Scientist: The target is Small ubiquitin-related modifier 1: MSDQEAKPSTEDLGDKKEGEYIKLKVIGQDSSEIHFKVKMTTHLKKLKESYCQRQGVPMNSLRFLFEGQRIADNHTPKELGMEEEDVIEVYQEQTGGHSTV

The starting binder is: SKKLKKKILKKMIKKLERKINELYEWLGSPERYAFVDEEDPEKALKEMIKEYKEILEELKKLQ

Predicted structure:
Amino acid sequence: MSDQEAKPSTEDLGDKKEGEYIKLKVIGQDSSEIHFKVKMTTHLKKLKESYCQRQGVPMNSLRFLFEGQRIADNHTPKELGMEEEDVIEVYQEQTGGHSTV
Amino acid sequence: SKKLKKKILKKMIKKLERKINELYEWLGSPERYAFVDEEDPEKALKEMIKEYKEILEELKKLQ
């Protein structure tokens, strides 16, 4: 059986640097979206820092959730099973981590 | 088949054009798009665009 259907790639046209990243959507309570490209092995602390810097707020003022679970600083997209176009939700940190005493 | 190869080529060109447009959107809207852990995101985006444009030109020569 002679098969002349070559299989040229239609998916991946060659920029290896861009292929190192996945895109995550970070959605705030005001429905704003910021899209981040992040490597599968990058600690998500860096994503959180970038978002907080852009919002002009301290790192500890926000919590970041993926599928309802809090994202720790040392988590990576790989560990959490994140994929292209996944969503991270952002909320105000509700605890008074400050001691009033 | 030559017909199938031509159809695949057109799809690749269209996908590449959309990818280039997406990268231009990233370049033009830094308030909505960011790279994590990239020292110079603007330079990286420009290099990605340049490389994809070169590939696009080669694909169009095959039409």
């Amino acid at each position: 059986m002679s098969d002349q259907e070559a299989k040229p790639s239609t998916e991946d046209l060659g920029d290896k640097k861009e292929g190192e990243y996945i895109k995550l959507k970070v959605i705030g309570q005001d429905s704003s979206e910021i899209h981040f490209k992040v490597k599968m092995t990058t600690h998500l602390k860096k994503l959180k820092e970038s978002y907080c810097q852009r919002q002009g707020v301290p790192m500890n003022s926000l919590r970041f959730l993926f599928e309802g679970q809090r994202i720790a600083d040392n988590h990576t997209p790989k560990e959490l099973g994140m994929e292209e176009e996944d969503v991270i939700e952002v909320y105000q940190e509700q605890t008074g981590g400050h001691s009033t005493v | 088949s030559k017909k199938l190869k031509k159809k695949i080529l057109k799809k690749m060109i269209k996908k590449l054009e959309r990818k280039i447009n997406e990268l231009y959107e990233w370049l033009g809207s830094p308030e909505r798009y960011a790279f994590v852990d990239e020292e110079d995101p603007e330079k990286a985006l420009k290099e990605m665009i340049k490389e994809y444009k070169e590939i696009l030109e080669e694909l169009k020569k095959l039409q």

Every structure and outcome discussed here is a computational prediction, not an assay result.

What does Leu23Val do? In the binder's first helix, Leu23 only grazes target Glu18.

Colleague: It is predicted to impair binding, so the starting design remains the parent. Val23 has no lasting target contact, and binder Met48 loses its packing against target Lys17. A shorter, beta-branched side chain may support this helix less well.

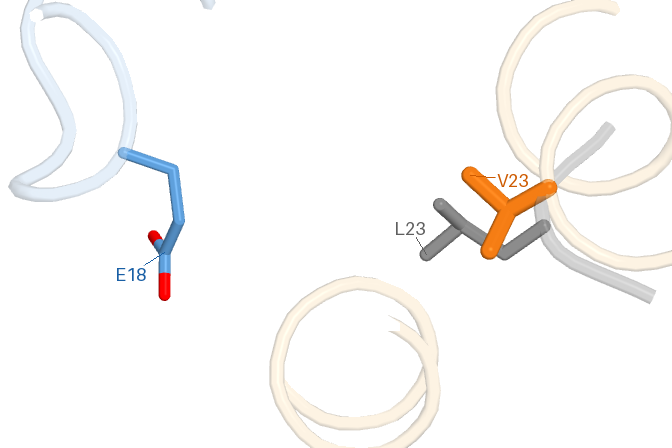
Leu23Val beside target Glu18, with the old side chain gray, the new one orange and target residues blue. The close-ups each come from a single predicted structure, whose polar contacts are dashed; the text follows the consensus of the predictions, so the two can differ.

Scientist: What about Pro30Arg + Met48Val? The loop backbone at Pro30 hydrogen-bonds to target Arg54, while Met48, in the second helix, lies against target Asp15, Lys17 and Glu18.

Colleague: Predicted binding is far weaker, with no reliable placement of the binder. Losing either proline's rigidity or methionine's reach could be responsible.

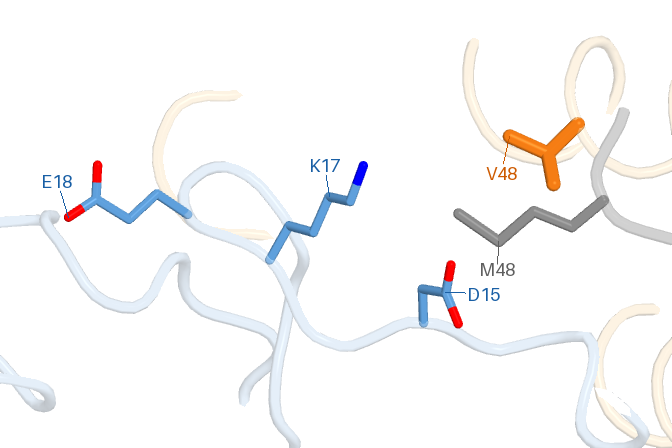
Met48Val with target Asp15, Lys17 and Glu18.

Scientist: Phe35, on the binder's strand, rests against target Tyr21 and Lys37. How does Phe35Trp fare?

Colleague: It is predicted to destabilize the complex, and the bound arrangement becomes uncertain. The larger ring may fit poorly between those side chains.

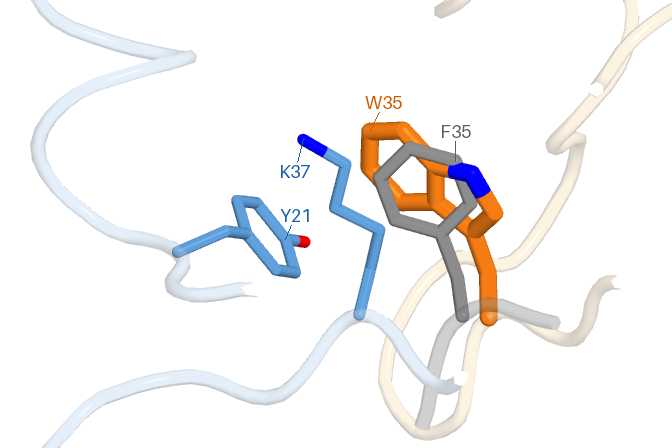
Phe35Trp with target Tyr21 and Lys37.

Scientist: And Glu38Gln? This loop glutamate forms a salt bridge with target Lys17 and a hydrogen bond with target Tyr21.

Colleague: That is predicted to impair binding severely. No dependable bound structure emerges. Glutamine can still hydrogen-bond but is neutral, which suggests that the negative charge matters.

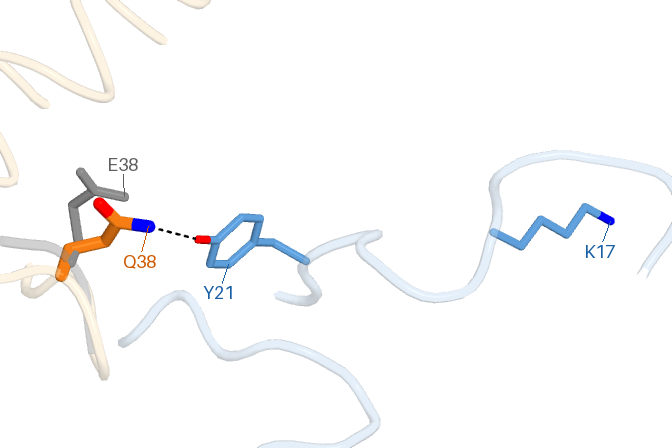
Glu38Gln with target Lys17 and Tyr21.

Scientist: Consider Lys15Tyr + Glu51Asp. Lys15, in the first helix, brushes target Thr10, and Glu51, in the second, touches the similarly charged target Asp15.

Colleague: The pair is predicted to improve binding, and this mutant becomes the parent. Tyr15 packs against target Thr10 and Leu13, and binder Tyr52 gains a hydrogen bond to the backbone of target Asp15. Asp51 still meets that same negative charge. The added aromatic packing is a plausible cause, though neither substitution is tested alone.

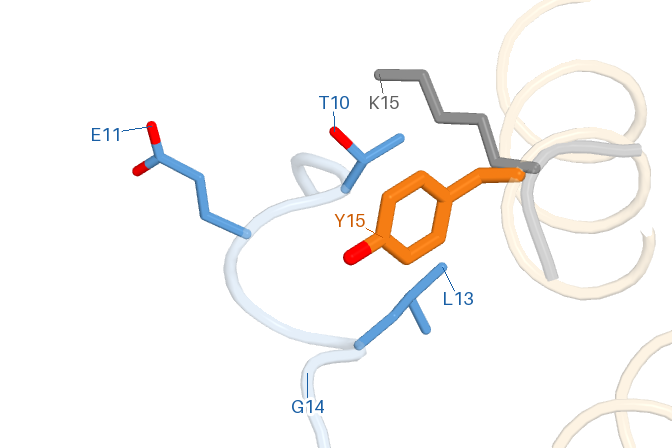
Lys15Tyr with target Thr10, Glu11, Leu13 and Gly14.

Scientist: Strand residue Ala34 makes backbone hydrogen bonds with target His35 and Lys37 and touches target Phe36. What happens with Ala34Val?

Colleague: Predicted binding is about the same, so alanine stays. Valine keeps those contacts and reaches target Arg54, while binder Ile8 loses contact with target Pro8. The backbone pairing seems to accommodate either side chain.

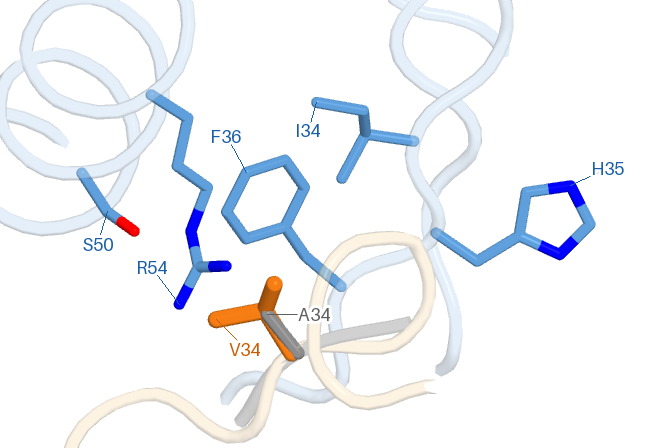
Ala34Val with target Ile34, His35, Phe36, Ser50 and Arg54.

Scientist: And Val36Leu? Just past the strand, Val36 nestles among target Phe36, Val38, Lys46 and Leu47, with a backbone hydrogen bond to target Lys37.

Colleague: Predicted binding is weaker. Leucine keeps the same partners, but contacts shift elsewhere: binder Asp37 gains a hydrogen bond to target Thr42, for example, while binder Tyr52 loses its bond to target Asp15. Perhaps the extra bulk changes how the binder sits, though the contacts give no clear explanation.

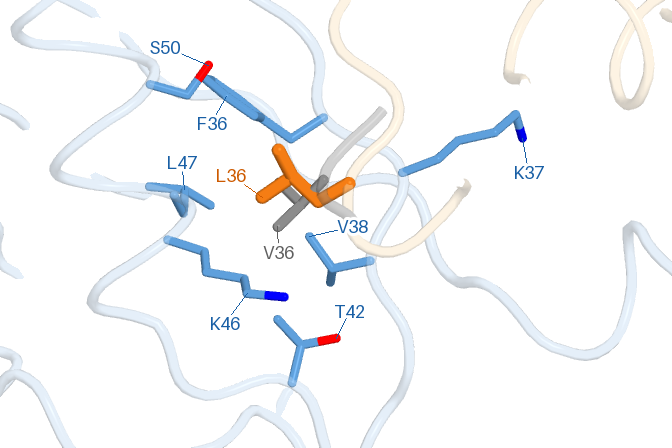
Val36Leu amid target residues including Phe36, Val38, Lys46 and Leu47.

Scientist: Lys14, in the first helix, has no persistent contact with the target. Does Lys14Arg matter?

Colleague: It leaves predicted binding essentially unchanged and is not kept. Arginine finds no partner either, as seems reasonable for a conservative swap outside the interface, although binder Ile8 slips off target Pro8.

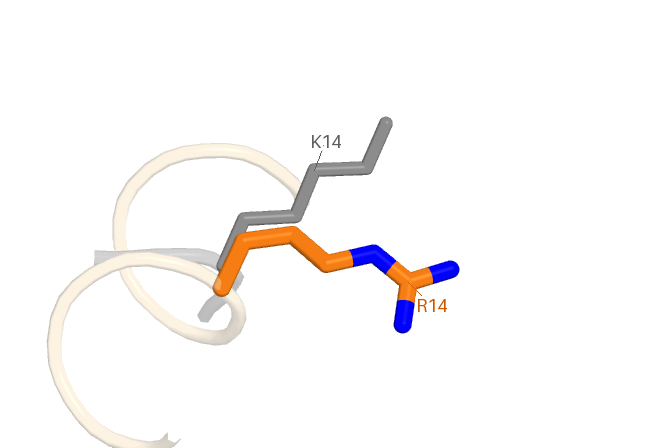
Lys14Arg, with no target residue near enough to draw.

Scientist: What about Leu23Asn, at the leucine that lightly touches target Glu18?

Colleague: It is predicted to destabilize the complex greatly, leaving the binder's position unresolved. Together with the valine result, this suggests that leucine's shape and hydrophobicity support the binder's fold despite its modest target contact.

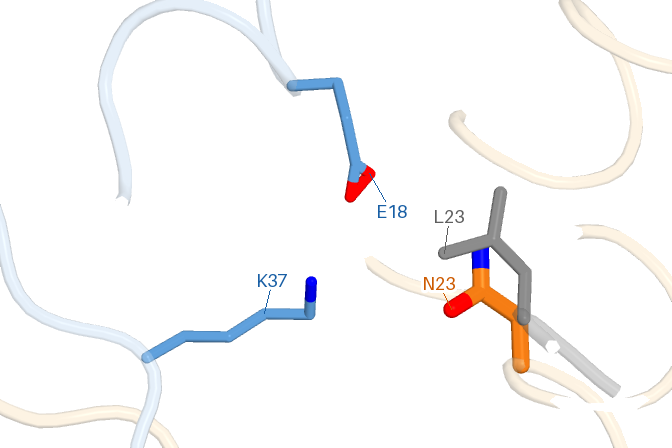
Leu23Asn with target Glu18 and Lys37.

Scientist: On the same helix, Lys19 forms a salt bridge with target Glu18. How does Lys19Gly do?

Colleague: Predicted binding is much weaker, and the mutant cannot be placed with confidence. Glycine removes the charge and tends to loosen helices, so both effects may contribute.

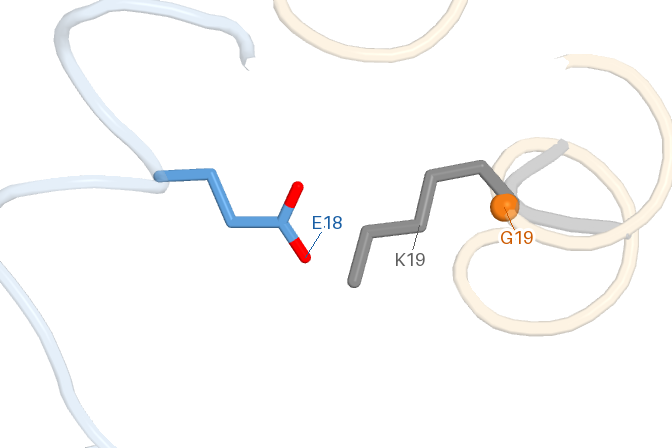
Lys19Gly overlaid on the parent's pose, with target Glu18.

Scientist: Back to binder Phe35, against target Tyr21 and Lys37. What does Phe35Leu give?

Colleague: Predicted binding is stronger, and Leu35 joins the parent. It keeps both partners, while binder Met48 loses contact with target Asp15. No new contact explains the gain, but a smaller hydrophobic side chain may fit more comfortably, consistent with the tryptophan result.

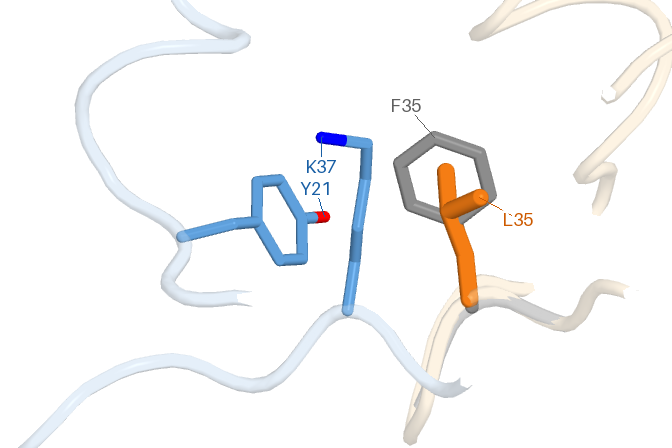
Phe35Leu with target Tyr21 and Lys37.

Scientist: And Glu38Lys + Ile55Val? Glu38 engages target Lys17 and Tyr21, whereas Ile55, in the second helix, has no stable target contact.

Colleague: Together they are predicted to impair binding sharply, with no trustworthy bound geometry. Placing a positive charge beside target Lys17 is the likely problem, given the glutamine result, but Ile55Val may contribute.

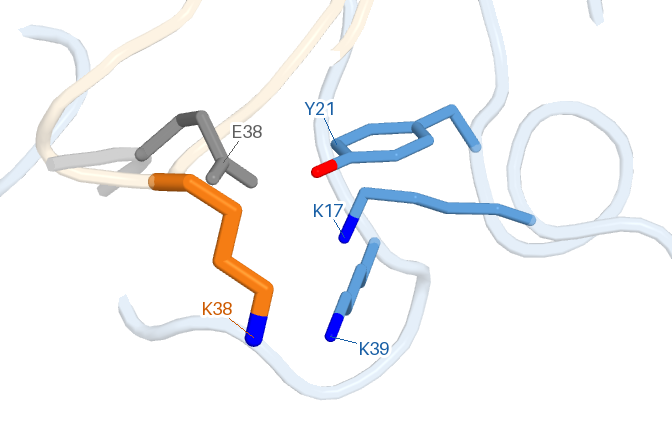
Glu38Lys overlaid on the parent's pose, with target Lys17, Tyr21 and Lys39.

Scientist: Binder Met48 now lies against target Lys17, Glu18 and Tyr21. What about Met48Ile?

Colleague: Predicted binding is far weaker, and how the chains meet is uncertain. Isoleucine is beta-branched, like the valine tried here earlier, so this site may need methionine's long, flexible shape as well as its hydrophobicity.

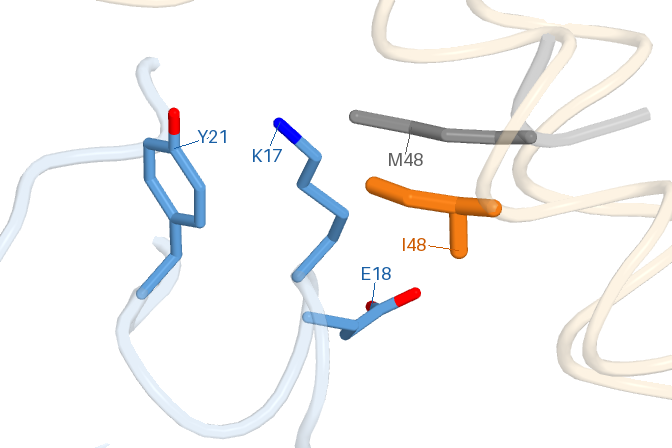
Met48Ile with target Lys17, Glu18 and Tyr21.

Scientist: Tyr33, on the strand, leans on target His35. What follows from Tyr33Gln?

Colleague: The substitution is predicted to destabilize the complex severely. No convincing placement remains. The aromatic ring probably offers the histidine a broad surface and helps hold the strand in shape, roles that glutamine would fill poorly.

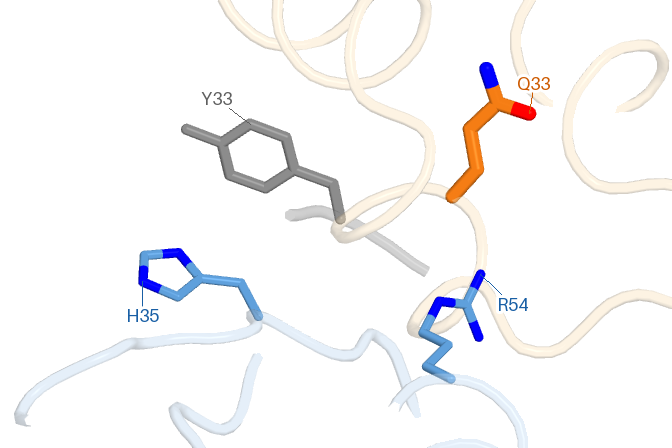
Tyr33Gln overlaid on the parent's pose, with target His35 and Arg54.

Scientist: Trp26, in the first helix, contacts target Lys23, His35, Phe36 and Lys37. How does Trp26Phe compare?

Colleague: It is predicted to stabilize the complex and is carried into the parent. Phe26 retains all those partners. Along the helix, Met12 gains packing with target Pro8, Tyr15 reaches target Lys7, and Lys19 adds a salt bridge to target Glu84. The smaller ring may let the helix settle more favorably against the target.

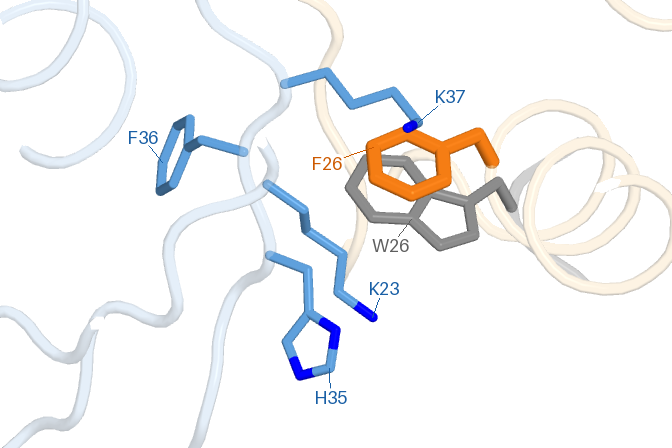
Trp26Phe with target Lys23, His35, Phe36 and Lys37.

Scientist: What about Arg18Val + Leu35Trp? Arg18, in the first helix, just reaches target Lys7, and Leu35 sits against target Tyr21 and Lys37.

Colleague: This mutant's predicted binding is much weaker. Val18 has no lasting target contact, while Trp35 keeps both partners and hydrogen-bonds to Tyr21. However, binder Leu23 loses target Glu18 and Lys37, and binder Phe26 loses target Phe36. Tryptophan may displace the neighboring helix, though valine could also disturb it.

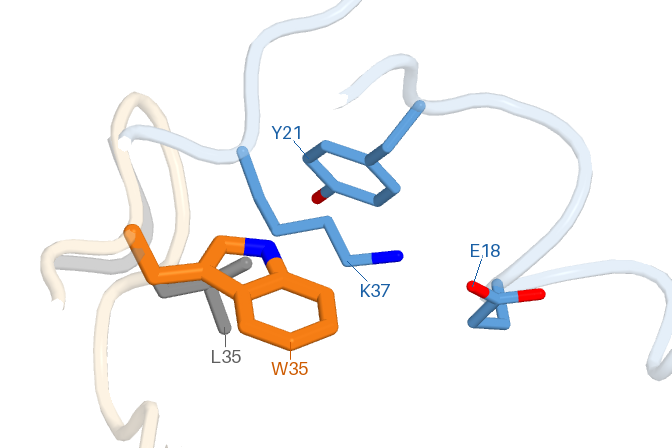
Leu35Trp with target Glu18, Tyr21 and Lys37.

Scientist: And Glu25Met, at a first-helix position with no regular target partner?

Colleague: Predicted binding hardly changes, so the parent keeps glutamate. Met25 does not engage the target either, and binder Tyr15 loses contact with target Lys7, apparently at little cost.

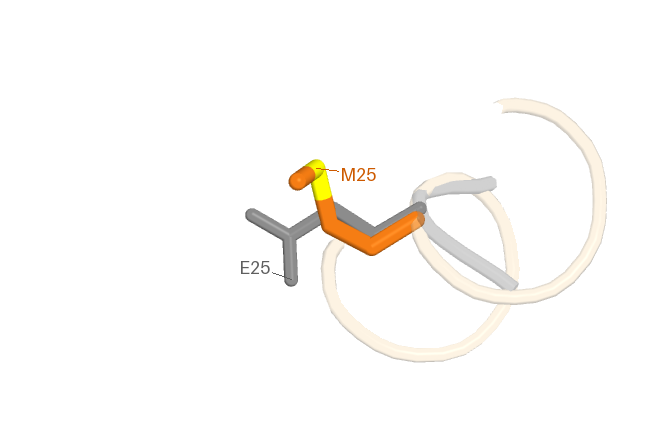
Glu25Met, with no target residue close enough to show.

Scientist: What does Leu35Glu do, where leucine packs against target Tyr21 and Lys37?

Colleague: It is predicted to impair binding greatly. Glu35 hydrogen-bonds to Tyr21 but loses the packing against both residues and forms no salt bridge with Lys37. Binder Asp37 gains contacts with target Lys39 and Thr42, while Met12 and Tyr15 lose theirs with target Pro8 and Lys7, respectively. Position 35 seems to need nonpolar contact with the tyrosine ring and the lysine's hydrocarbon stem.

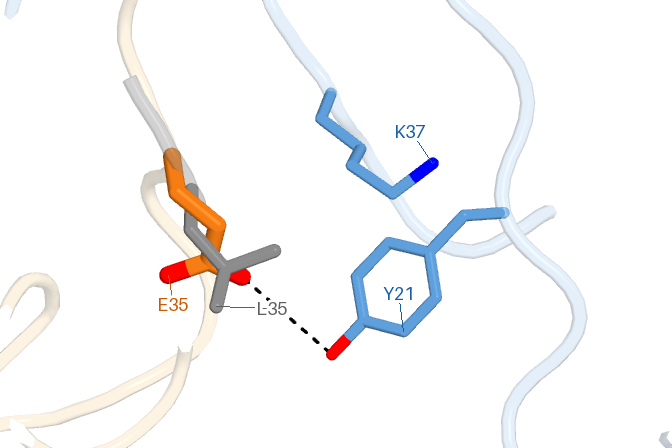
Leu35Glu with target Tyr21 and Lys37.

Scientist: And Arg18Trp + Leu35Trp? In the parent, Arg18 skims target Lys7, and Leu35 touches target Tyr21 and Lys37.

Colleague: The combination is predicted to destabilize the complex markedly. Trp18 finds no steady partner, and Trp35 retains leucine's contacts. The first helix gains packing with target Leu13 and Glu18, but loses the contacts with target Lys7, Pro8 and Glu84 that accompanied Phe26. Excess bulk at position 35 would fit every tryptophan mutant there, although a contribution from Trp18 cannot be excluded.

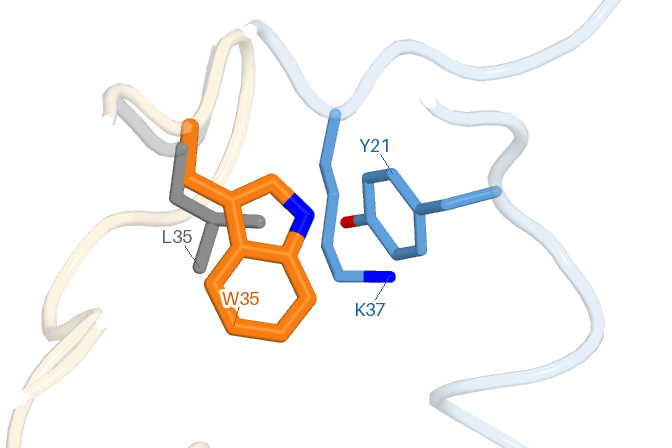
Leu35Trp with target Tyr21 and Lys37.

Scientist: Which design comes out best overall?

Colleague: The one carrying Lys15Tyr + Trp26Phe + Phe35Leu + Glu51Asp. Its predicted binding is far stronger than the starting design's, and its interface is modelled with confidence.

Its sequence is: SKKLKKKILKKMIKYLERKINELYEFLGSPERYALVDEEDPEKALKEMIKDYKEILEELKKLQ

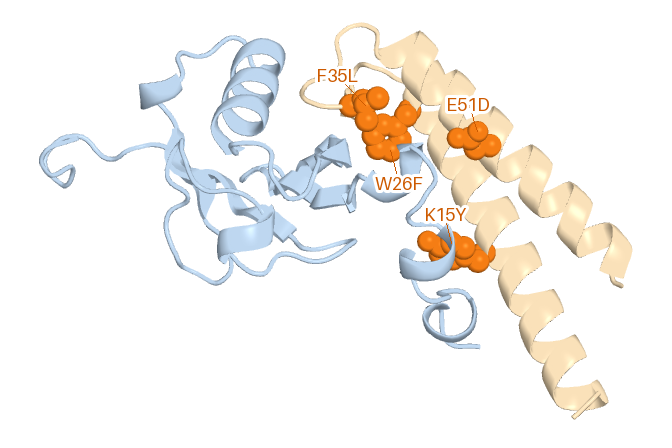
The whole final complex, with the target pale blue, the binder pale orange and side chains that differ from the start as orange spheres.

Scientist: So what does this target want from a binder?

Colleague: The predictions favor a strand-like segment whose backbone, at binder positions 32, 34 and 36, pairs with target His35 and Lys37. Along it, they favor aromatic Tyr33 against target His35, alanine or valine at 34, a medium-sized hydrophobic leucine at 35 against target Tyr21 and Lys37, and compact Val36 among target Phe36, Val38, Lys46 and Leu47.

The helices extend that surface. The favored design puts Phe26 against the target's strands, Tyr15 against its N-terminal segment and flexible Met48 against target Lys17, Glu18 and Tyr21, with Leu23 as likely support. Tyr15's benefit, however, is seen only together with Asp51. Complementary charges also appear important, particularly binder Glu38 facing target Lys17, and binder Lys19 facing target Glu18 and Glu84.

The predictions argue against tryptophan or glutamate at binder position 35, a larger side chain at 36, beta-branching at 23 or 48, polar amides at 23 or 33, glycine at 19, and loss of the negative charge at 38. The substitutions tried outside the interface, at 14 and 25, make little predicted difference.